Antibody Fv variants against a sigma 54 modulation protein

The starting design was an antibody Fv whose heavy and light chains sat against two helices and an adjoining loop of its target, a sigma 54 modulation protein (S30EA ribosomal protein) from Planctomycetota. All structures and binding effects were computed with a model, not measured. Residues are numbered sequentially along each chain.

Target: MQIQVTARHGHLSDETHDRVKSKVEKLLRHFDRIMSMEVVVDLQDANKPKVDLLVSAEHKHDFVAHEQTHNLMTSVEACVHKVDQQIRKYKERVIENHRDPEVKRQAAEPVVDEVDVDVDDE

Starting design: VH: QVQLVQSGAEVKKPGSSVKVSCKASGGTFRNNLVSWVRQAPGQGLEYLGEVYVFLGSTNYNKKFKGRVTITADKSTSTAYMELSSLRSEDTAVYYCAREDLGDRGSDRGFAYWGQGTMVTVSS VL: DVVMTQSPLSLPVTLGQPASISCRSSQSLLDYDGYNYLNWFQQRPGQSPRRLIYKASNRASGVPDRFSGSGSGTDFTLKISRVEAEDVGVYYCMQSVEVPFTFGQGTKLEIK

Target Arg29 lay among the heavy-chain loops, forming salt bridges with heavy Glu50 and Glu99. Heavy CDR-H2 ran along target Lys21, Glu25 and Leu28, while CDR-H1 reached target Asp32 and Glu58. Light Asp31 paired with target Lys26, and light Tyr32 extended to the helix bearing target His81. Each trial mutated the working design, the best variant up to that point.

Trial 1 put asparagine in place of heavy Leu101, a CDR-H3 residue that only grazed target Arg29. The variant was predicted to bind more weakly and was set aside. It could not be placed on the target with confidence. So slight a contact hardly explained the loss, although the leucine may have supported the shape of its loop.

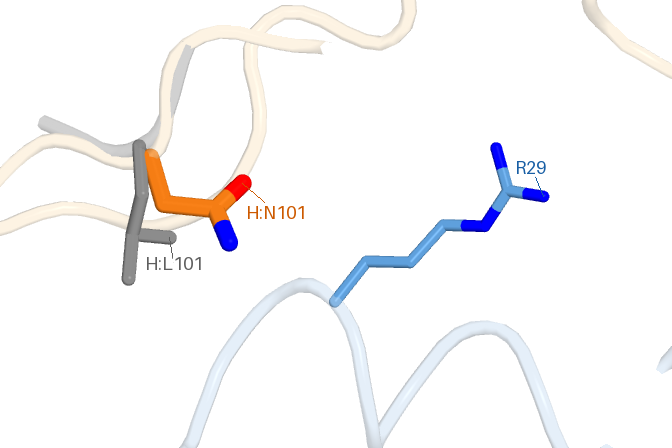
Asparagine in place of heavy Leu101 near target Arg29, with the old side chain in gray, the new one in orange and the target in blue. Dashes in these pictures mark polar contacts in a single prediction; the text goes by what most predictions agree on, which may be fewer bonds.

In trial 2, lysine stood in place of heavy Tyr52 in CDR-H2. The tyrosine had rested against target Glu25 and Leu28, hydrogen-bonding to the Glu25 backbone and to Arg29. Computed binding was essentially unchanged, and tyrosine was retained. The lysine still touched target Leu28 but brought its positive charge close to Arg29. New contacts elsewhere, from heavy Arg108 to target His30 and from light Phe101 to target Arg29, may have offset the lost hydrogen bonds.

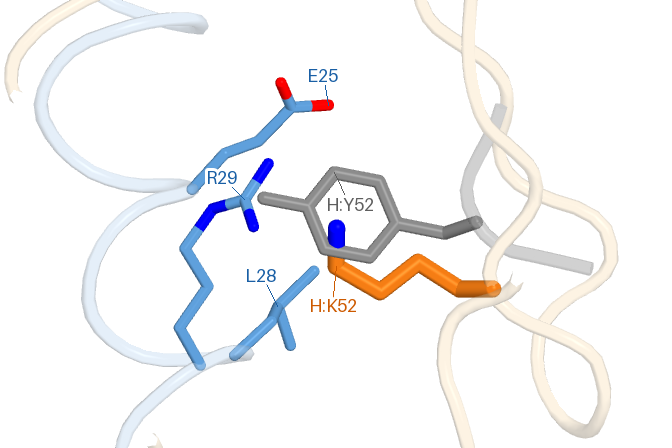
Lysine in place of heavy Tyr52, with target Glu25, Leu28 and Arg29.

Trial 3 tested leucine in place of heavy Phe29, which sat in CDR-H1 without any lasting contact with the target. Computed binding went down, and the mutation was dropped. No reliable complex emerged, and direct contacts offered no explanation.

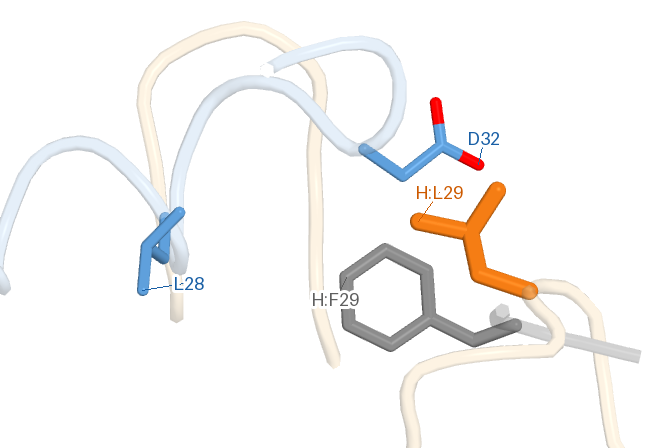
Leucine in place of heavy Phe29, overlaid on the earlier pose near target Leu28 and Asp32.

Serine in place of light Val99 followed in trial 4. This CDR-L3 valine made no consistent contact with the target. The variant was predicted to bind more weakly, so valine stayed. The binding geometry was uncertain, and the cause of the decline remained unclear.

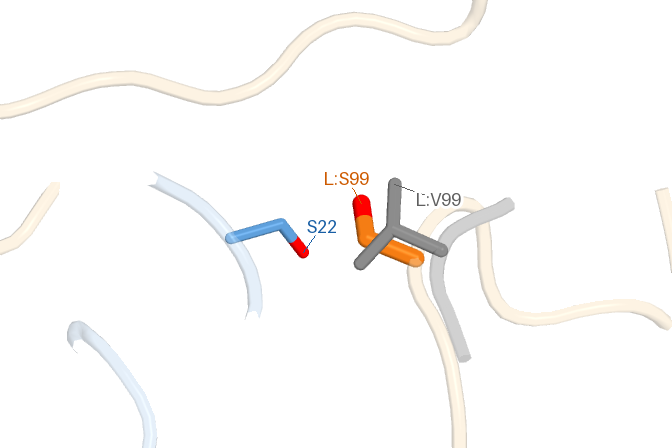
Serine in place of light Val99, near target Ser22.

Trial 5 introduced serine in place of heavy Asn31, a CDR-H1 residue hydrogen-bonded to the backbone of target Asp32. Computed binding fell, and the asparagine was kept. Serine may have been too short to reach the target backbone, though there was no dependable structure to confirm this.

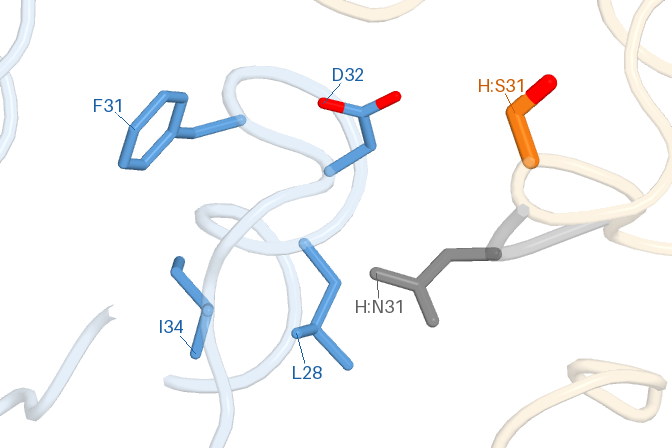
Serine in place of heavy Asn31, overlaid on the earlier pose with target Leu28, Phe31, Asp32 and Ile34.

Trial 6 put aspartate in place of heavy Leu55, which leaned from CDR-H2 onto target Gln2 and Leu28. Weaker binding was predicted, leaving the working design unchanged. The model found no convincing arrangement for the complex. A short, charged side chain probably suited the nonpolar surface of target Leu28 poorly, since a carboxylate is costly to remove from water.

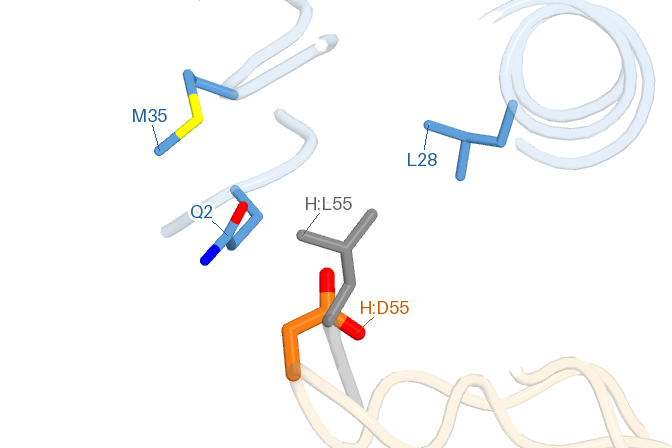
Aspartate in place of heavy Leu55, overlaid on the earlier pose with target Gln2, Leu28 and Met35.

In trial 7, arginine was tried in place of heavy Glu99, the CDR-H3 salt-bridge partner of target Arg29. Computed binding went down, and glutamate remained. Although the variant could not be positioned reliably, the likely cause was the charge reversal, which would have turned attraction to target Arg29 into repulsion.

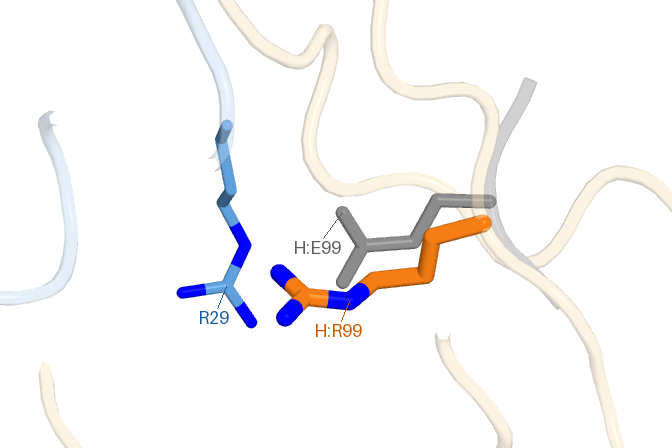
Arginine in place of heavy Glu99, overlaid on the earlier pose beside target Arg29.

Trial 8 tested glutamate in place of heavy Leu33, a CDR-H1 residue in marginal contact with target Arg29. The variant was predicted to bind more weakly and was not kept. Its placement was unresolved. With heavy Glu50 and Glu99 already engaging that arginine, another carboxylate may have crowded like charges together.

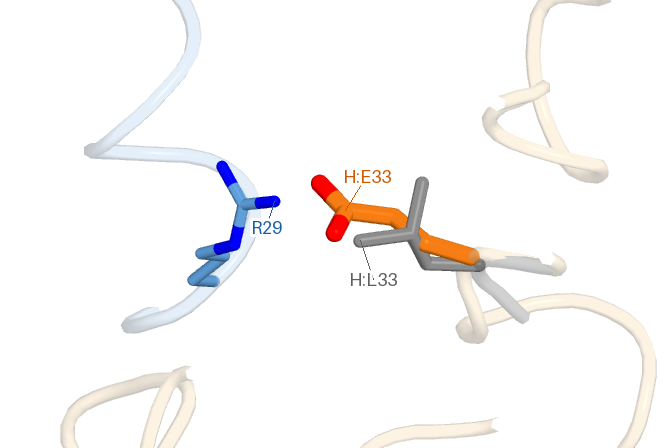
Glutamate in place of heavy Leu33, overlaid on the earlier pose beside target Arg29.

The mutation in trial 9 was arginine in place of heavy Asn59, which hydrogen-bonded from CDR-H2 to target Lys21 and Glu25. Computed binding declined, so asparagine was retained. No trustworthy structure resulted. A neutral amide can serve a positive and a negative neighbor at once, whereas the longer arginine may have fitted poorly and repelled target Lys21.

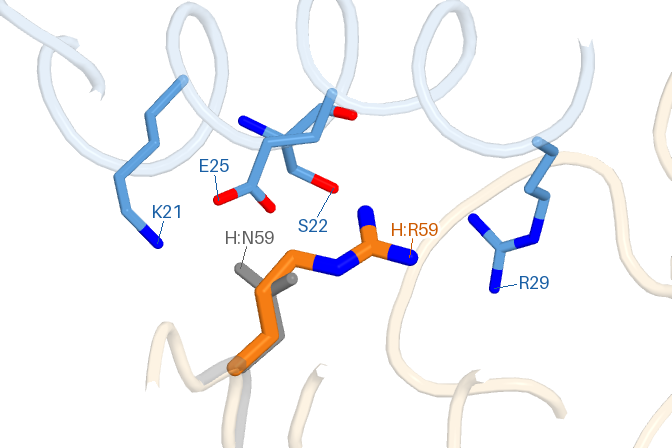
Arginine in place of heavy Asn59, overlaid on the earlier pose with target Lys21, Ser22, Glu25 and Arg29.

Trial 10 put tyrosine in place of heavy Leu55, the CDR-H2 residue lying against target Gln2 and Leu28. This variant was predicted to bind much more tightly and became the working design. The tyrosine packed against target Met1, Leu28 and Ile34 and hydrogen-bonded to the backbone of Asp32 and Ile34. Heavy Asn59 and light Val99 gained contact with target Ser22, while hydrogen bonds from heavy Asn31 to target Asp32 and from heavy Arg104 to target His30 disappeared. Tyrosine probably suited the site because its ring covered nonpolar surface, as aspartate could not, while its hydroxyl could reach the loop backbone.

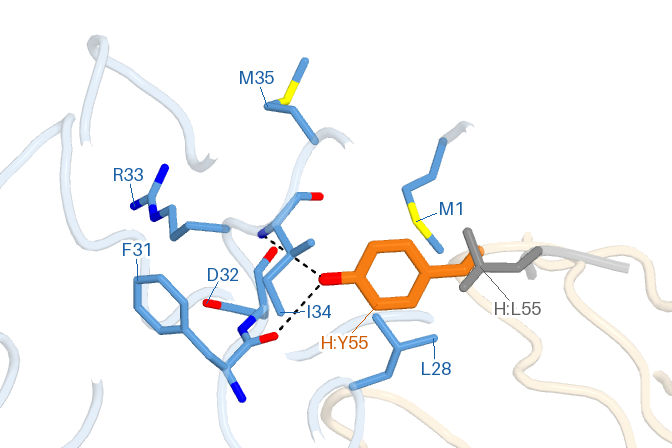
Tyrosine in place of heavy Leu55, with target Met1, Leu28, Asp32, Ile34 and neighboring residues.

In trial 11, tryptophan stood in place of heavy Glu99, which both lay against target Arg29 and paired with its charge. Computed binding went down, and the mutation was discarded. Tryptophan preserved the packing but not the salt bridge. Heavy Tyr52 also lost its hydrogen bond to the target Glu25 backbone, and heavy Asn59 lost contacts with target Lys21 and Ser22. Together with the arginine variant, this suggested that the position needed a negative charge and gained little from bulk.

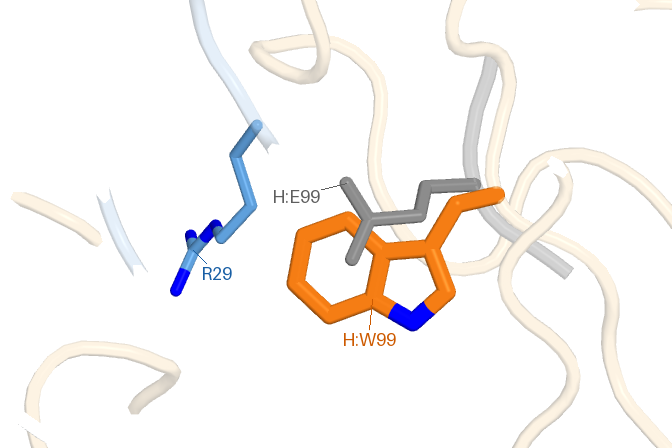
Tryptophan in place of heavy Glu99 beside target Arg29, with the earlier binder overlaid on the new pose.

Trial 12 introduced valine in place of heavy Leu33, which only brushed target Arg29. Computed binding went up, and valine was carried forward alongside heavy Tyr55. Both the valine and heavy Tyr52 now packed against target Arg29. The backbone of heavy Arg104 regained its hydrogen bond to target His30, and light Tyr32 settled against target Lys26, although light Val99 lost touch with target Ser22. A compact nonpolar residue may have let the arginine seat more closely without the extra charge that glutamate had brought.

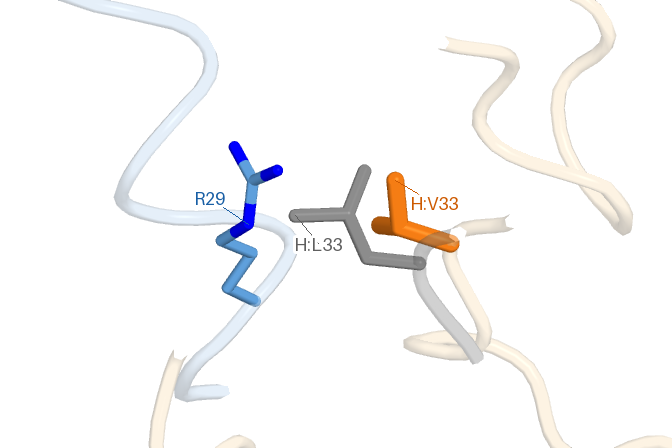
Valine in place of heavy Leu33, beside target Arg29.

Trial 13 tested leucine in place of light Tyr32. This CDR-L1 residue spanned target Lys26, Leu27, Val80, His81 and Asp84, and its backbone hydrogen-bonded to His81. The variant was predicted to bind more weakly, so tyrosine stayed. Leucine reached only target Glu77 and His81. Backbone hydrogen bonds from heavy Arg104 to target His30 and from light Val97 to target Lys26 were lost, though heavy Lys65 gained a salt bridge with target Asp18. The smaller side chain apparently could not bridge the two helices as the ring had.

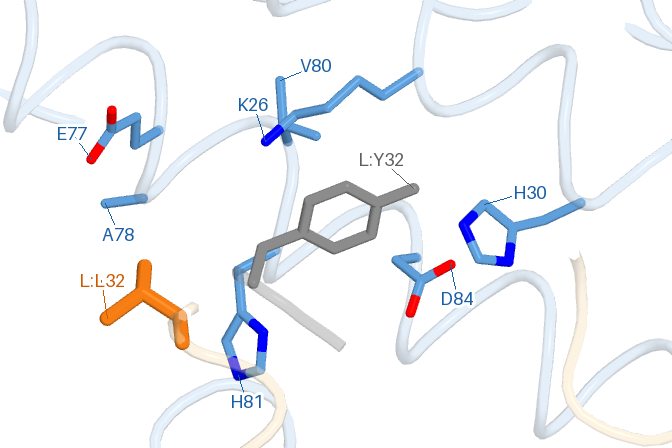
Leucine in place of light Tyr32, with target residues including Lys26, Glu77, Val80, His81 and Asp84.

Serine in place of heavy Phe29, the CDR-H1 residue with no persistent target contact, was examined in trial 14. Tighter binding was predicted, and serine joined the working design. It made no lasting contact itself, but heavy Asn31 gained a hydrogen bond to the backbone of target Leu28, and heavy Lys65 paired with target Asp18. The effect was probably indirect, perhaps a resettling of the loop around a small polar residue. Leucine here had lowered computed binding in the starting design, so removing the ring could not be assumed to help in itself.

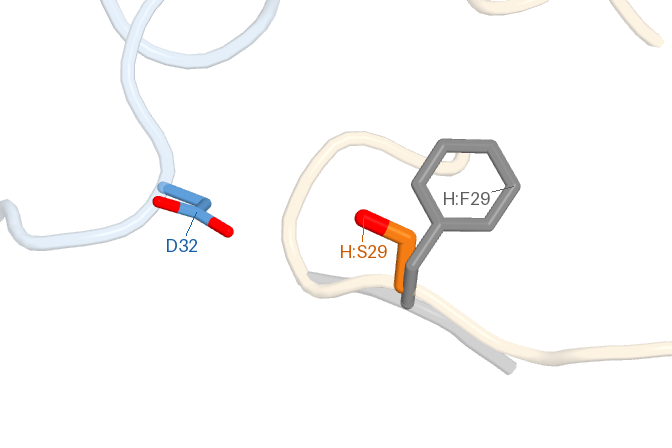
Serine in place of heavy Phe29, near target Asp32.

Trial 15 put lysine in place of heavy Arg30 in CDR-H1. The arginine had lain against target Asp32, hydrogen-bonded to its backbone and formed a salt bridge with target Glu58. Computed binding fell, and arginine was kept. Lysine only skimmed target Asp32, and neighboring heavy Asn31 lost its contacts with target Leu28 and Arg29. Positive charge alone seemed insufficient, probably because the longer arginine, with its branched guanidinium group, could engage several partners at once.

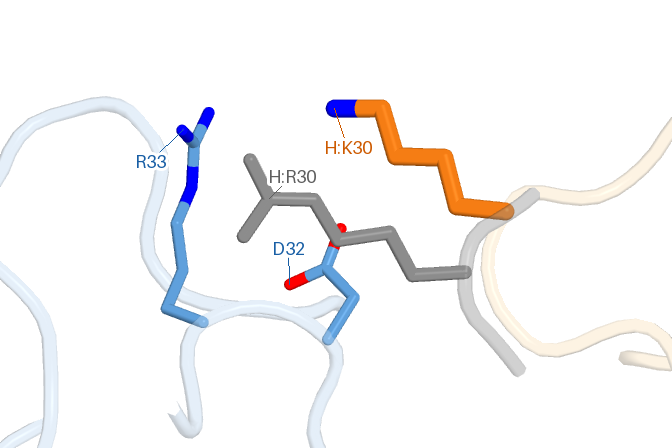
Lysine in place of heavy Arg30 near target Asp32 and Arg33, with the earlier binder overlaid on the new pose.

In trial 16, leucine was tried in place of light Asp33, a CDR-L1 residue just within reach of target His30, Asp84 and Arg88. The variant was predicted to bind more weakly and was set aside. Leucine rested on target His30, heavy Tyr55 regained a hydrogen bond to the target Asp32 backbone, and the charge of heavy Arg108 no longer lay close to target Arg29. Light Tyr32, however, lost its packing against target Lys26. That loss, or a poor match between leucine and this polar patch, may have outweighed the gains.

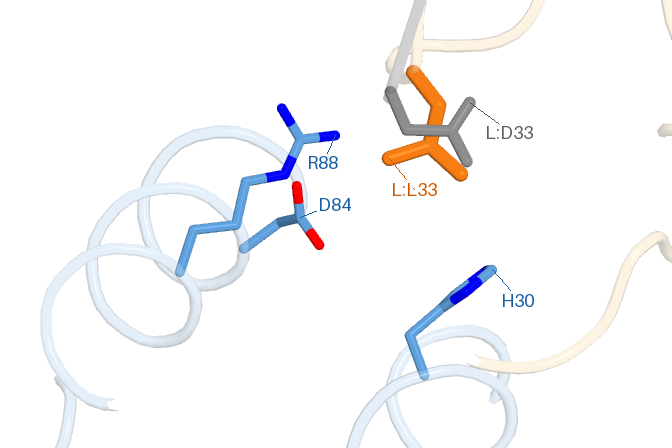
Leucine in place of light Asp33, with target His30, Asp84 and Arg88.

The best design overall carried three heavy-chain mutations: serine in place of Phe29, valine in place of Leu33 and tyrosine in place of Leu55. It was predicted to bind much more tightly than the starting design, and its interface was modelled with confidence.

Final design: VH: QVQLVQSGAEVKKPGSSVKVSCKASGGTSRNNVVSWVRQAPGQGLEYLGEVYVFYGSTNYNKKFKGRVTITADKSTSTAYMELSSLRSEDTAVYYCAREDLGDRGSDRGFAYWGQGTMVTVSS VL: DVVMTQSPLSLPVTLGQPASISCRSSQSLLDYDGYNYLNWFQQRPGQSPRRLIYKASNRASGVPDRFSGSGSGTDFTLKISRVEAEDVGVYYCMQSVEVPFTFGQGTKLEIK

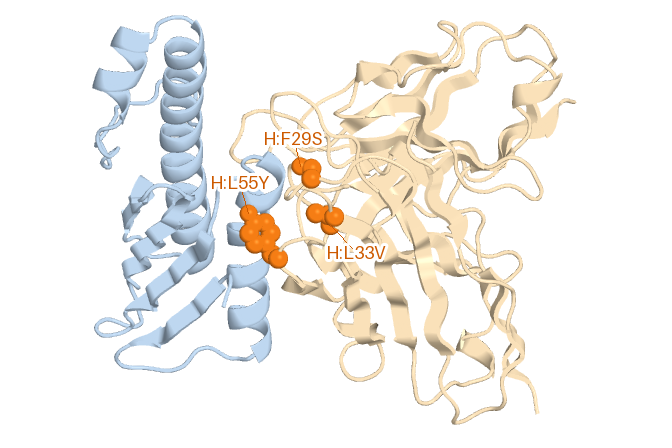
The whole final complex, with the target in pale blue, the binder in pale orange and the side chains that differ from the start as orange spheres.

Taken together, the predictions favored a binder that enclosed target Arg29, with an acidic residue at heavy position 99 and a compact nonpolar one at heavy position 33. Heavy Glu50 also paired with this arginine but was never varied. The largest predicted gain came from tyrosine at heavy position 55, which combined packing on target Leu28 with hydrogen bonding to the adjoining loop backbone. Around these, the predictions favored an aromatic ring at light position 32 to span the helices, arginine at heavy position 30, and asparagines at heavy positions 31 and 59. Serine was preferred at heavy position 29, and heavy position 52 tolerated lysine as well as tyrosine.

The predictions argued against a negative charge at heavy position 33 or 55, arginine at heavy position 59 or 99, and trading the salt bridge of heavy Glu99 for aromatic bulk. They also favored keeping heavy Leu101, light Asp33 and light Val99, where the replacements tried lowered computed binding even though those residues had shown little direct contact with the target.